# Edits to a minibinder against 7-cyano-7-deazaguanine synthase

The target is 7-cyano-7-deazaguanine synthase from Euryarchaeota.

Target sequence: MKAVCLLSGGMDSSTLAYVAKDMGYHIHALHLNYGQRTEKKELQSATAIARSLSAEEFIPLDLGYFKAFGKSSLTDPAIDVDVFDENRPELPNTYVPFRNANLLSIATSFAESRDADAIFIGVQALDYSGYPDCRPAFIQAFQQVMDLGTADGTHIDLLTPFIGLTKTDILRKGLDLGVPYEHTWSCYQNEEKACGVCGSCHFRQKAFAELGLSDPIPYEE

Starting binder sequence: METERERKRRKRRDRLVAFWIDFGDNIKKKPPEQAKEELAQLLEFLKHRLFPDQVETLRKAFARN

Predicted starting complex, target first:
């Protein structure tokens, strides 16, 4: 069995690739750079994970056109990254409009070109961010797009094993599988020492703390 | 009648059912009231992602002591 994994180099995508391999898939990894602040660190991290995983291939692609669209602190350095606030009802400024739809479209083209059986994407429906492109309804609709938009006889399944899981659940599974979290990067803002205050850093630190473990990546003091 | 695409999708999702049964077993190690709530939430998120018989398989597995 062949699977396409969207490998950002973050905690969830790295764990997902190990889960897919443990299920018996040969991993074809895509790293999609959409102009984010931390793009160099993310590429380094994804490269290391693909290597440790023994992926069949690892292909970095540049989707820098997201920078031209604006409207996100992840792609626009003039917009400060929001500090995590669980009481905020609106989308955080780290939301990149329709990002997962773009990533899944590219992954579908790649999966069809490789005759892959599945695409793995690390979405969680338990949603600290409110991102509409992570919701179960969106994922279900995208499977229909894939079924209708690929060649006859194409059988690509969109798999989301983490959709009902917490960050802590994911971390526990990844530790059991031997994921090298020292090679992962979750911070939206910094590349040398994680900021500790963005949404991604918040949930990562919470997961390690809940397991009574130290996070192996460096943080700002 | 099930199509070839649906048959292949069912087989791949059987591996996910096994994955989630394993998570369910770990959740059951938590205090019973917490475990009951977490298993119900997990099943709610999964019920639209699986075939009806696979949802029932998970429901029965989550209900086992």
């Amino acid at each position: 069995m062949k699977a396409v994994c969207l490998l950002s180099g973050g905690m969830d995508s790295s764990t997902l690739a190990y889960v897919a391999k443990d299920m018996g898939y040969h991993i074809h990894a895509l790293h999609l750079n959409y102009g984010q602040r931390t793009e160099k660190k993310e590429l380094q991290s994804a490269t290391a994970i693909a290597r440790s995983l023994s992926a069949e291939e690892f292909i970095p692609l540049d989707l820098g056109y997201f920078k031209a669209f604006g409207k996100s602190s992840l792609t626009d350095p003039a917009i400060d990254v929001d500090v995590f606030d669980e009481n905020r009802p609106e989308l955080p400024n780290t939301y990149v409009p329709f990002r997962n739809a773009n990533l899944l479209s590219i992954a579908t083209s790649f999966a069809e070109s490789r005759d892959a059986d599945a695409i793995f994407i690390g979405v969680q429906a338990l949603d600290y961010s409110g991102y509409p492109d992570c919701r179960p309804a969106f994922i279900q609709a995208f499977q229909q797009v894939m079924d209708l938009g690929t060649a006859d006889g194409t059988h690509i399944d969109l798999l989301t094993p983490f959709i009902g899981l917490t960050k802590t659940d994911i971390l526990r599974k990844g530790l059991d599988l031997g994921v090298p979290y020292e090679h992962t990067w979750s911070c939206y803002q910094n590349e040398e020492k994680a900021c500790g205050v963005c949404g991604s850093c918040h949930f990562r630190q919470k997961a390690f703390a809940e397991l009574g473990l130290s996070d192996p990546i460096p943080y700002e003091e | 009648m099930e199509t070839e695409r649906e048959r292949k999708r069912r087989k791949r999702r059987d591996r996910l059912v096994a994955f989630w049964i394993d998570f369910g077993d770990n959740i059951k190690k938590k205090p019973p009231e917490q475990a009951k709530e977490e298993l119900a939430q997990l099943l709610e998120f999964l019920k639209h992602r699986l075939f009806p018989d696979q949802v029932e398989t998970l429901r029965k597995a989550f209900a086992r002591n």

None of these binders has been made or assayed, and all structures and binding effects are computed predictions.

## R15I

The R15I mutant, edited in helix 1, is predicted to bind better than the starting binder and becomes the working design. The arginine lies against target M1 and hydrogen-bonds to the backbone of target M23, whereas isoleucine packs directly against that M23. A compact nonpolar side chain may suit the methionine well enough to offset the lost hydrogen bond.

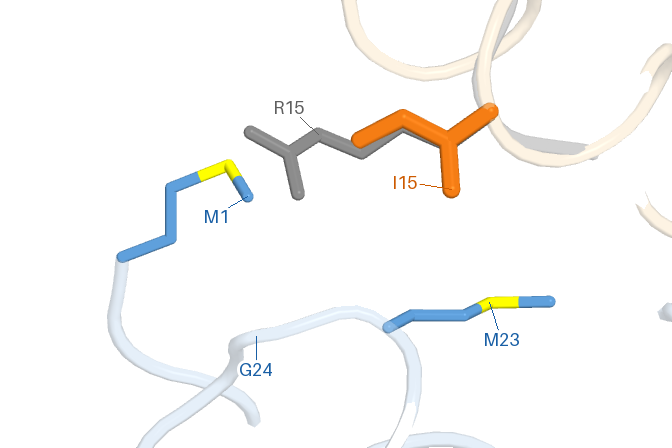
R15I beside target M1, M23 and G24, with the old side chain in gray, the new one in orange and target residues in blue. Throughout, dashed lines are the polar contacts of just the one model drawn; some don't hold up in repeat predictions, and the text doesn't count them.

## K8I

K8I, in helix 1, is expected to hurt binding and is not kept. Lysine and isoleucine both rest against target H155, so the local contacts do not explain the difference. Among several changes farther away, binder F19 loses touch with target F162, which may contribute.

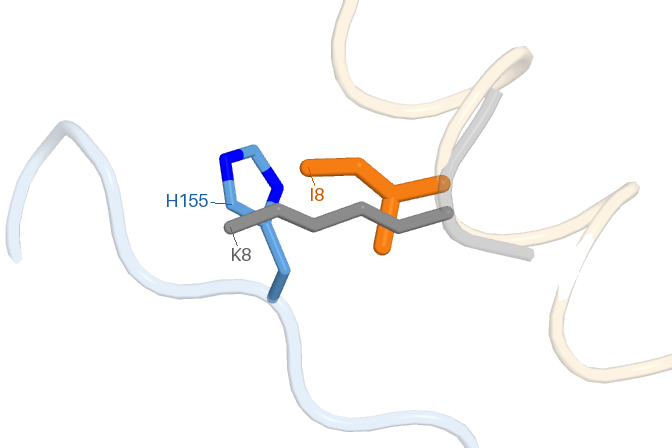
K8I next to target H155.

## R5K

With R5K in helix 1, the mutant is predicted to bind more weakly, so arginine stays. R5 packs against target D147, forms a salt bridge with it and hydrogen-bonds to its backbone. Lysine still reaches target T154 and H155 but lets go of D147, and binder R9 loses its own bridge to that aspartate. Positive charge alone seems insufficient, perhaps because arginine's broad guanidinium group can engage several acceptors at once.

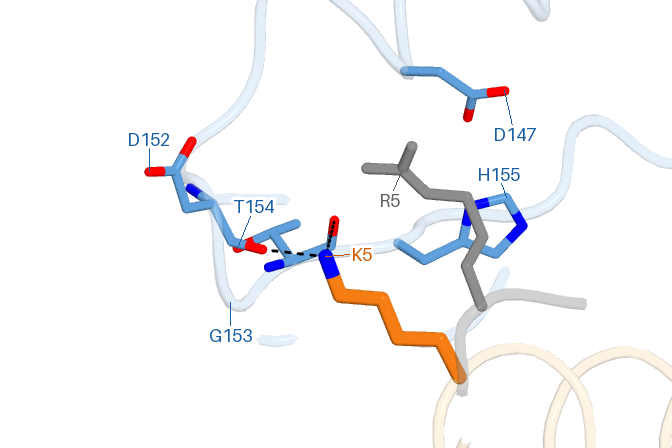
R5K with target D147 and the stretch from D152 to H155.

## R5N

Placing asparagine at the same position, R5N, gives a mutant that is predicted to bind worse and is set aside. The short, neutral amide touches target H155 and hydrogen-bonds to it, but the links to target D147 and T154 disappear. Both replacements for R5 give up D147, which suggests that this aspartate is the partner that matters.

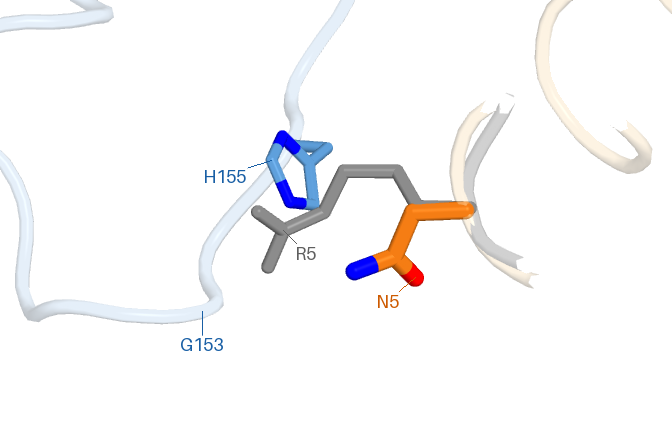
R5N near target G153 and H155, with the old binder overlaid on the new pose.

## F45Y

In helix 2, F45Y is expected to hurt, and the working design retains phenylalanine. That ring sits against target A125 and G164; tyrosine keeps A125 but trades G164 for target L126 and P136. The added hydroxyl finds no hydrogen-bonding partner on the target and may be a poor match for this largely nonpolar patch.

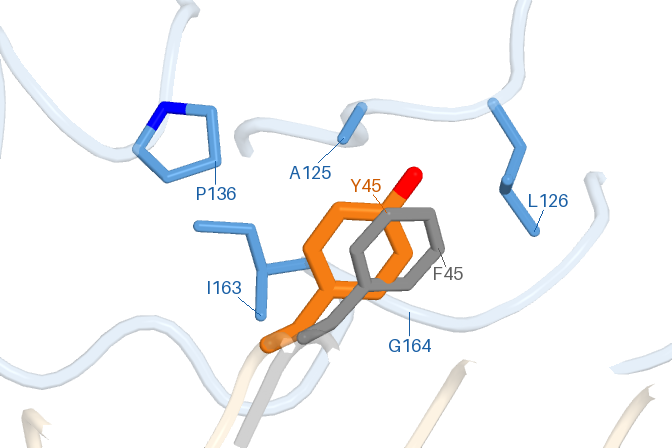
F45Y among target A125, L126, P136, I163 and G164.

## K8E

The charge reversal K8E in helix 1 is predicted to make binding worse and is dropped. Glutamate loses the lysine's contact with target H155 and finds no lasting substitute. The binder shifts, drawing its R5 away from target D147 and T154, possibly because a new negative charge is unwelcome near an aspartate-rich surface. Together with K8I, this suggests a preference for positive charge here, although K8 forms no salt bridge with the target.

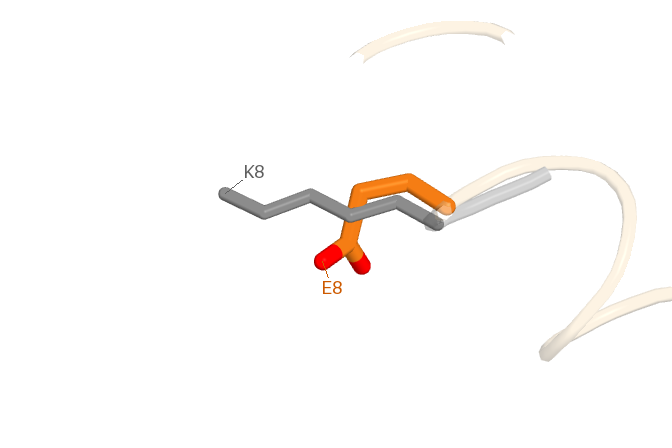
K8E, with the old binder superimposed on the new pose and no target residue near enough to draw.

## F23M

The helix 1 mutant F23M is predicted to bind far more tightly, and it becomes the working design. Phenylalanine contacts target L165 and D169; methionine keeps both and also reaches target K173. Nearby, binder N26 meets target R172 and binder K30 forms a salt bridge with target D169, although binder E38 also brings a like charge close to that aspartate. A flexible side chain may settle against this surface more easily than a rigid ring. The K30 bridge is unlikely to be the whole explanation, since it also appears with K8I.

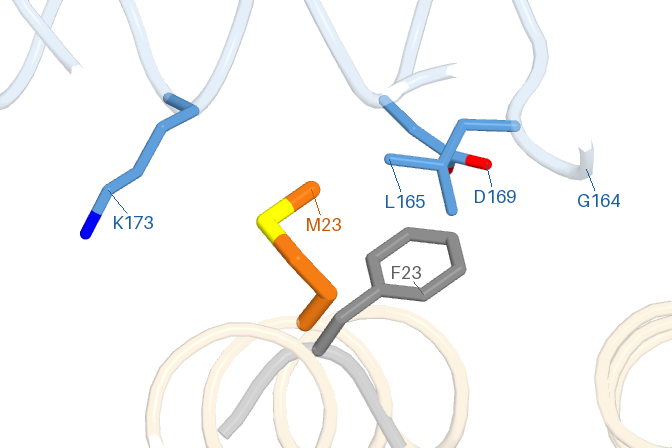
F23M against target G164, L165, D169 and K173.

## I27A

Trimming a helix 1 side chain with I27A is expected to hurt, so the edit is not adopted. Isoleucine only grazes target L165 and D169, and alanine has no persistent contact. The effect seems to spread to helix 2, where binder L42 leaves target G164 and L165 for I163. Binder I27 may therefore matter mainly by holding its neighbours in place.

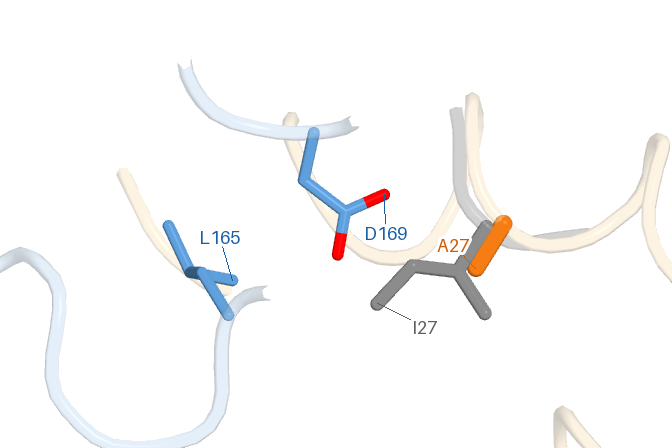
I27A near target L165 and D169.

## Q41N

Q41N in helix 2 leaves predicted binding about the same, and the working design is unchanged. Glutamine just brushes target L126, while the shorter asparagine makes no consistent contact. This marginal interaction appears to contribute little.

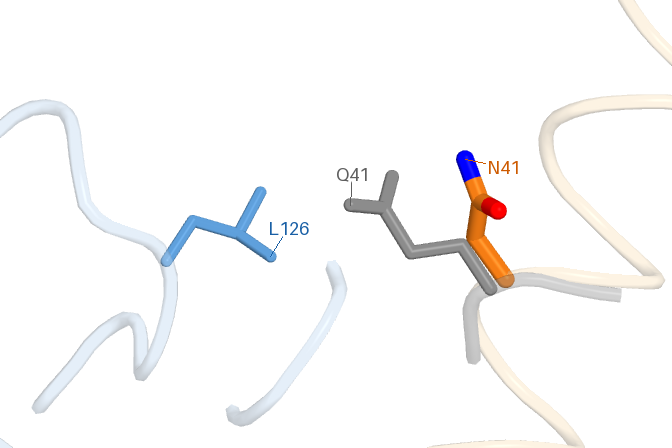
Q41N beside target L126.

## L42F

At the next position in helix 2, L42F yields a mutant predicted to bind far more weakly, and leucine is retained. Leucine fits against target G164 and L165, whereas phenylalanine lies against target P136 and I163. The whole binder moves, and its R5 exchanges the salt bridge to target D147 for one to target D117. The ring is probably too bulky for the close approach that leucine makes to the glycine.

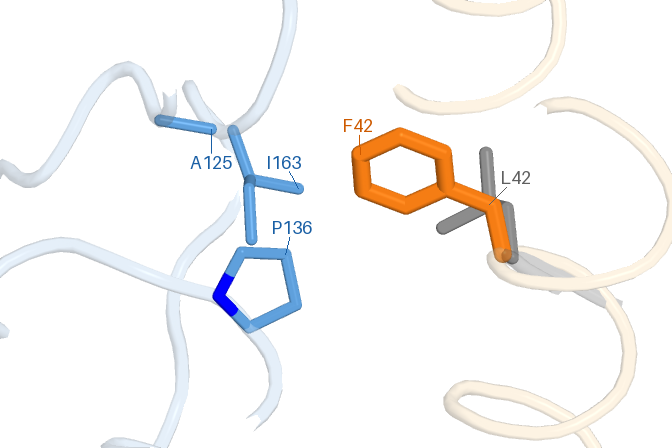
L42F with target A125, P136 and I163, the old binder being overlaid on the new pose.

## W20F

The W20F mutant, edited in helix 1, is predicted to bind about as well as the working design and does not replace it. Tryptophan rests on target P161 and donates a hydrogen bond to its backbone. Phenylalanine preserves only the packing, which suggests that the ring against the proline matters more than the hydrogen bond.

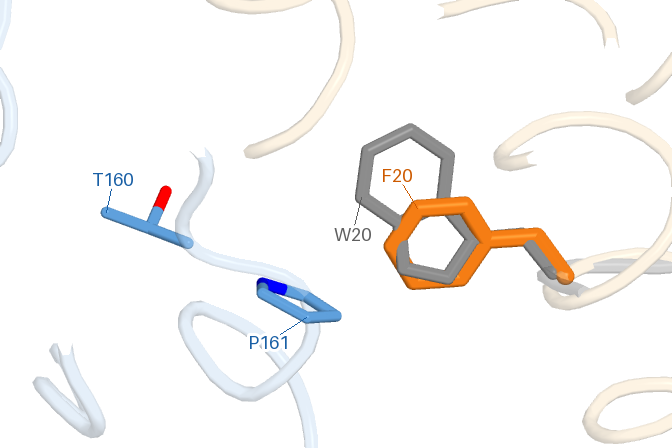
W20F next to target T160 and P161.

## R49W

R49W in helix 2 is expected neither to help nor to hurt, and it is left out. Arginine touches target P136 and hydrogen-bonds to its backbone. Tryptophan loses that bond but spreads across target P136, Q140 and I163. The broader packing may roughly balance the lost polar interaction.

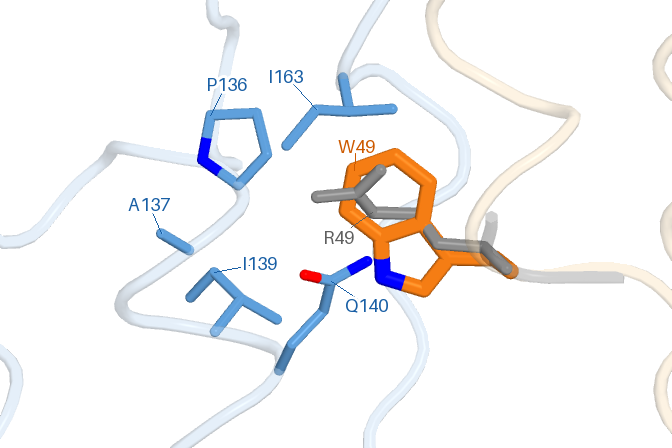
R49W among target P136, A137, I139, Q140 and I163.

## R12H

In helix 1, R12H is expected to help and is carried into the working design. Arginine forms salt bridges with target D117 and D157 and hydrogen-bonds to the target backbone at D117 and H155. Histidine gives up these bonds but still touches both aspartates, adds packing against target M1 and Y25, and hydrogen-bonds to Y25. Binder I15 also gains contact with that tyrosine. A compact polar ring seems to suit this junction of acidic and nonpolar groups better than a long charged chain.

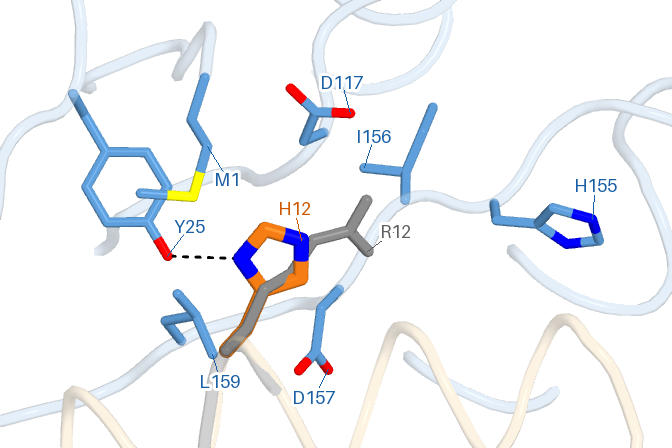
R12H surrounded by target residues including M1, Y25, D117, H155 and D157.

## N26D

Predicted binding is essentially unchanged by N26D in helix 1, so asparagine remains. It lies against target R172, whereas aspartate forms no salt bridge with that arginine and instead sits near the like charge of target D176. Neither change appears costly, perhaps because the position is peripheral.

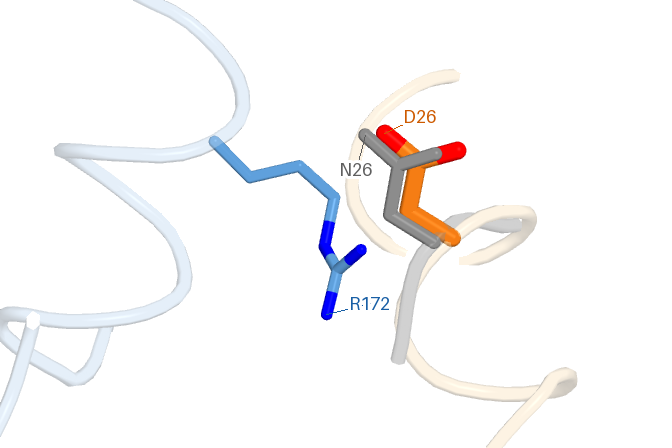
N26D beside target R172.

## F19M

With F19M in helix 1, the mutant is predicted to bind worse and is not taken forward. Phenylalanine spans a mostly nonpolar patch formed by target V19, M23, P161, F162, L165 and K173. Methionine holds on to P161 alone. The substitution favored at binder position 23 thus does not transfer here, probably because this wider site needs the breadth of a ring.

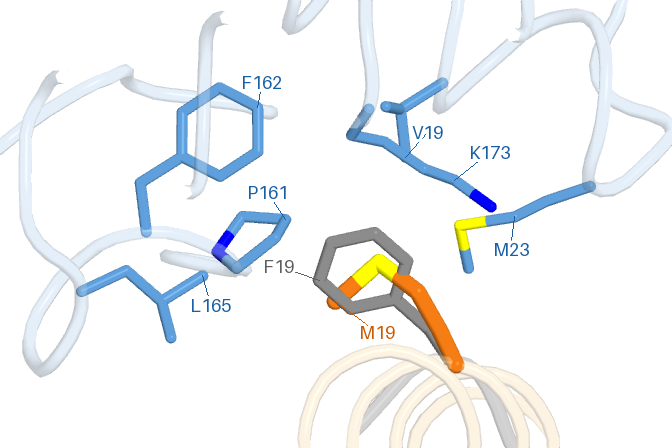
F19M among target V19, M23, P161, F162, L165 and K173.

## W20D

W20D in helix 1 is expected to hurt binding severely, and tryptophan stays. Aspartate loses both the packing and the hydrogen bond at target P161. The binder also changes position, separating its E4 from target H155 and its R5 from target D147. Since phenylalanine is tolerated without the hydrogen bond, the likely causes are the missing ring and a charge introduced beside a nonpolar surface.

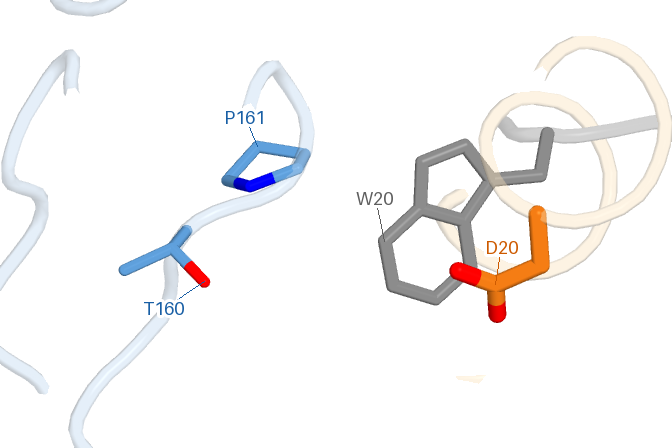
W20D near target T160 and P161, with the old binder superimposed on the new pose.

## H12V

The helix 1 mutant H12V is predicted to bind more weakly, so the working design keeps histidine. Valine touches only target L159, giving up the contacts with target M1, Y25, D117 and D157 along with the hydrogen bond to Y25. The advantage of histidine over arginine therefore seems to come from its shape and polarity, beyond simply being smaller.

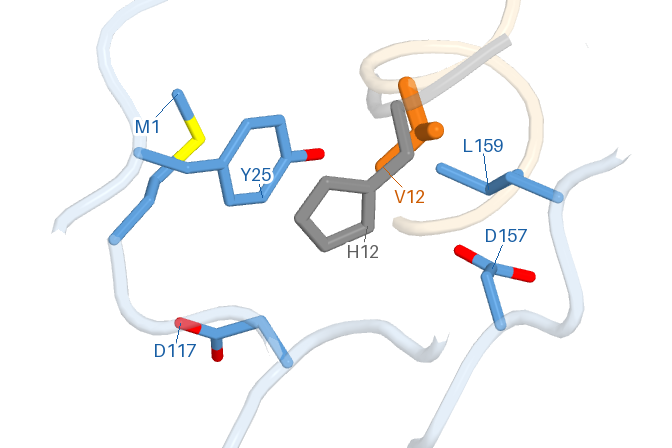
H12V with target M1, Y25, D117, D157 and L159.

## R15I, F23M and R12H together

The best design of the series carries R15I, F23M and R12H. It is predicted to bind far better than the starting binder, and its interface is modelled with confidence.

Final binder sequence: METERERKRRKHRDILVAFWIDMGDNIKKKPPEQAKEELAQLLEFLKHRLFPDQVETLRKAFARN

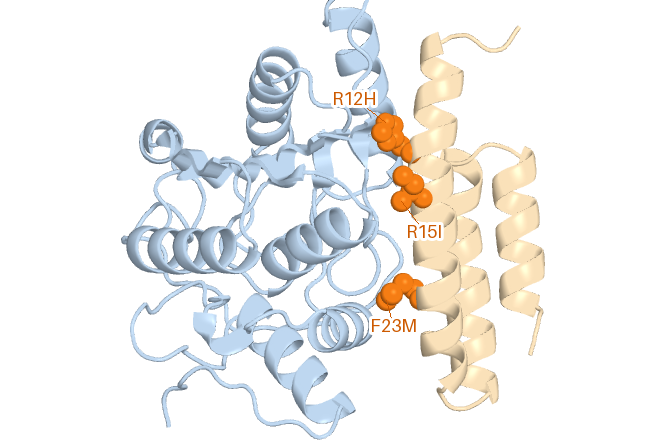
The final complex, with the target in pale blue, the binder in pale orange and the side chains changed by R12H, R15I and F23M as orange spheres.

The predictions favor a binder whose helix 1 changes chemistry along its length to match the target. Near the N terminus, they favor arginine at position 5 to engage target D147 and lysine at 8 beside target H155. Binder R9 and R13 add salt bridges to target D157, although neither is varied here. Where the surface becomes less polar, the preference moves to histidine at 12, bonded to target Y25, and nonpolar isoleucine at 15, against target M23.

Farther along, the modelled interface rests on the target loop from P161 to L165. It favors a broad aromatic ring at binder position 19, tryptophan or phenylalanine at 20, flexible methionine at 23 and a supporting isoleucine at 27. Helix 2 contributes leucine at 42 and phenylalanine at 45, both against target G164. Binder positions 26, 41 and 49 tolerate the substitutions tried.

The predictions argue against replacing binder R5 with lysine or asparagine, removing the positive charge at 8, placing valine at 12, losing the ring at 19 or 20, or trimming 27 to alanine. They also disfavor a hydroxyl on the ring at 45. The heaviest predicted penalties come from aspartate at 20 and phenylalanine at 42, each of which displaces the binder and breaks contacts far from the edit.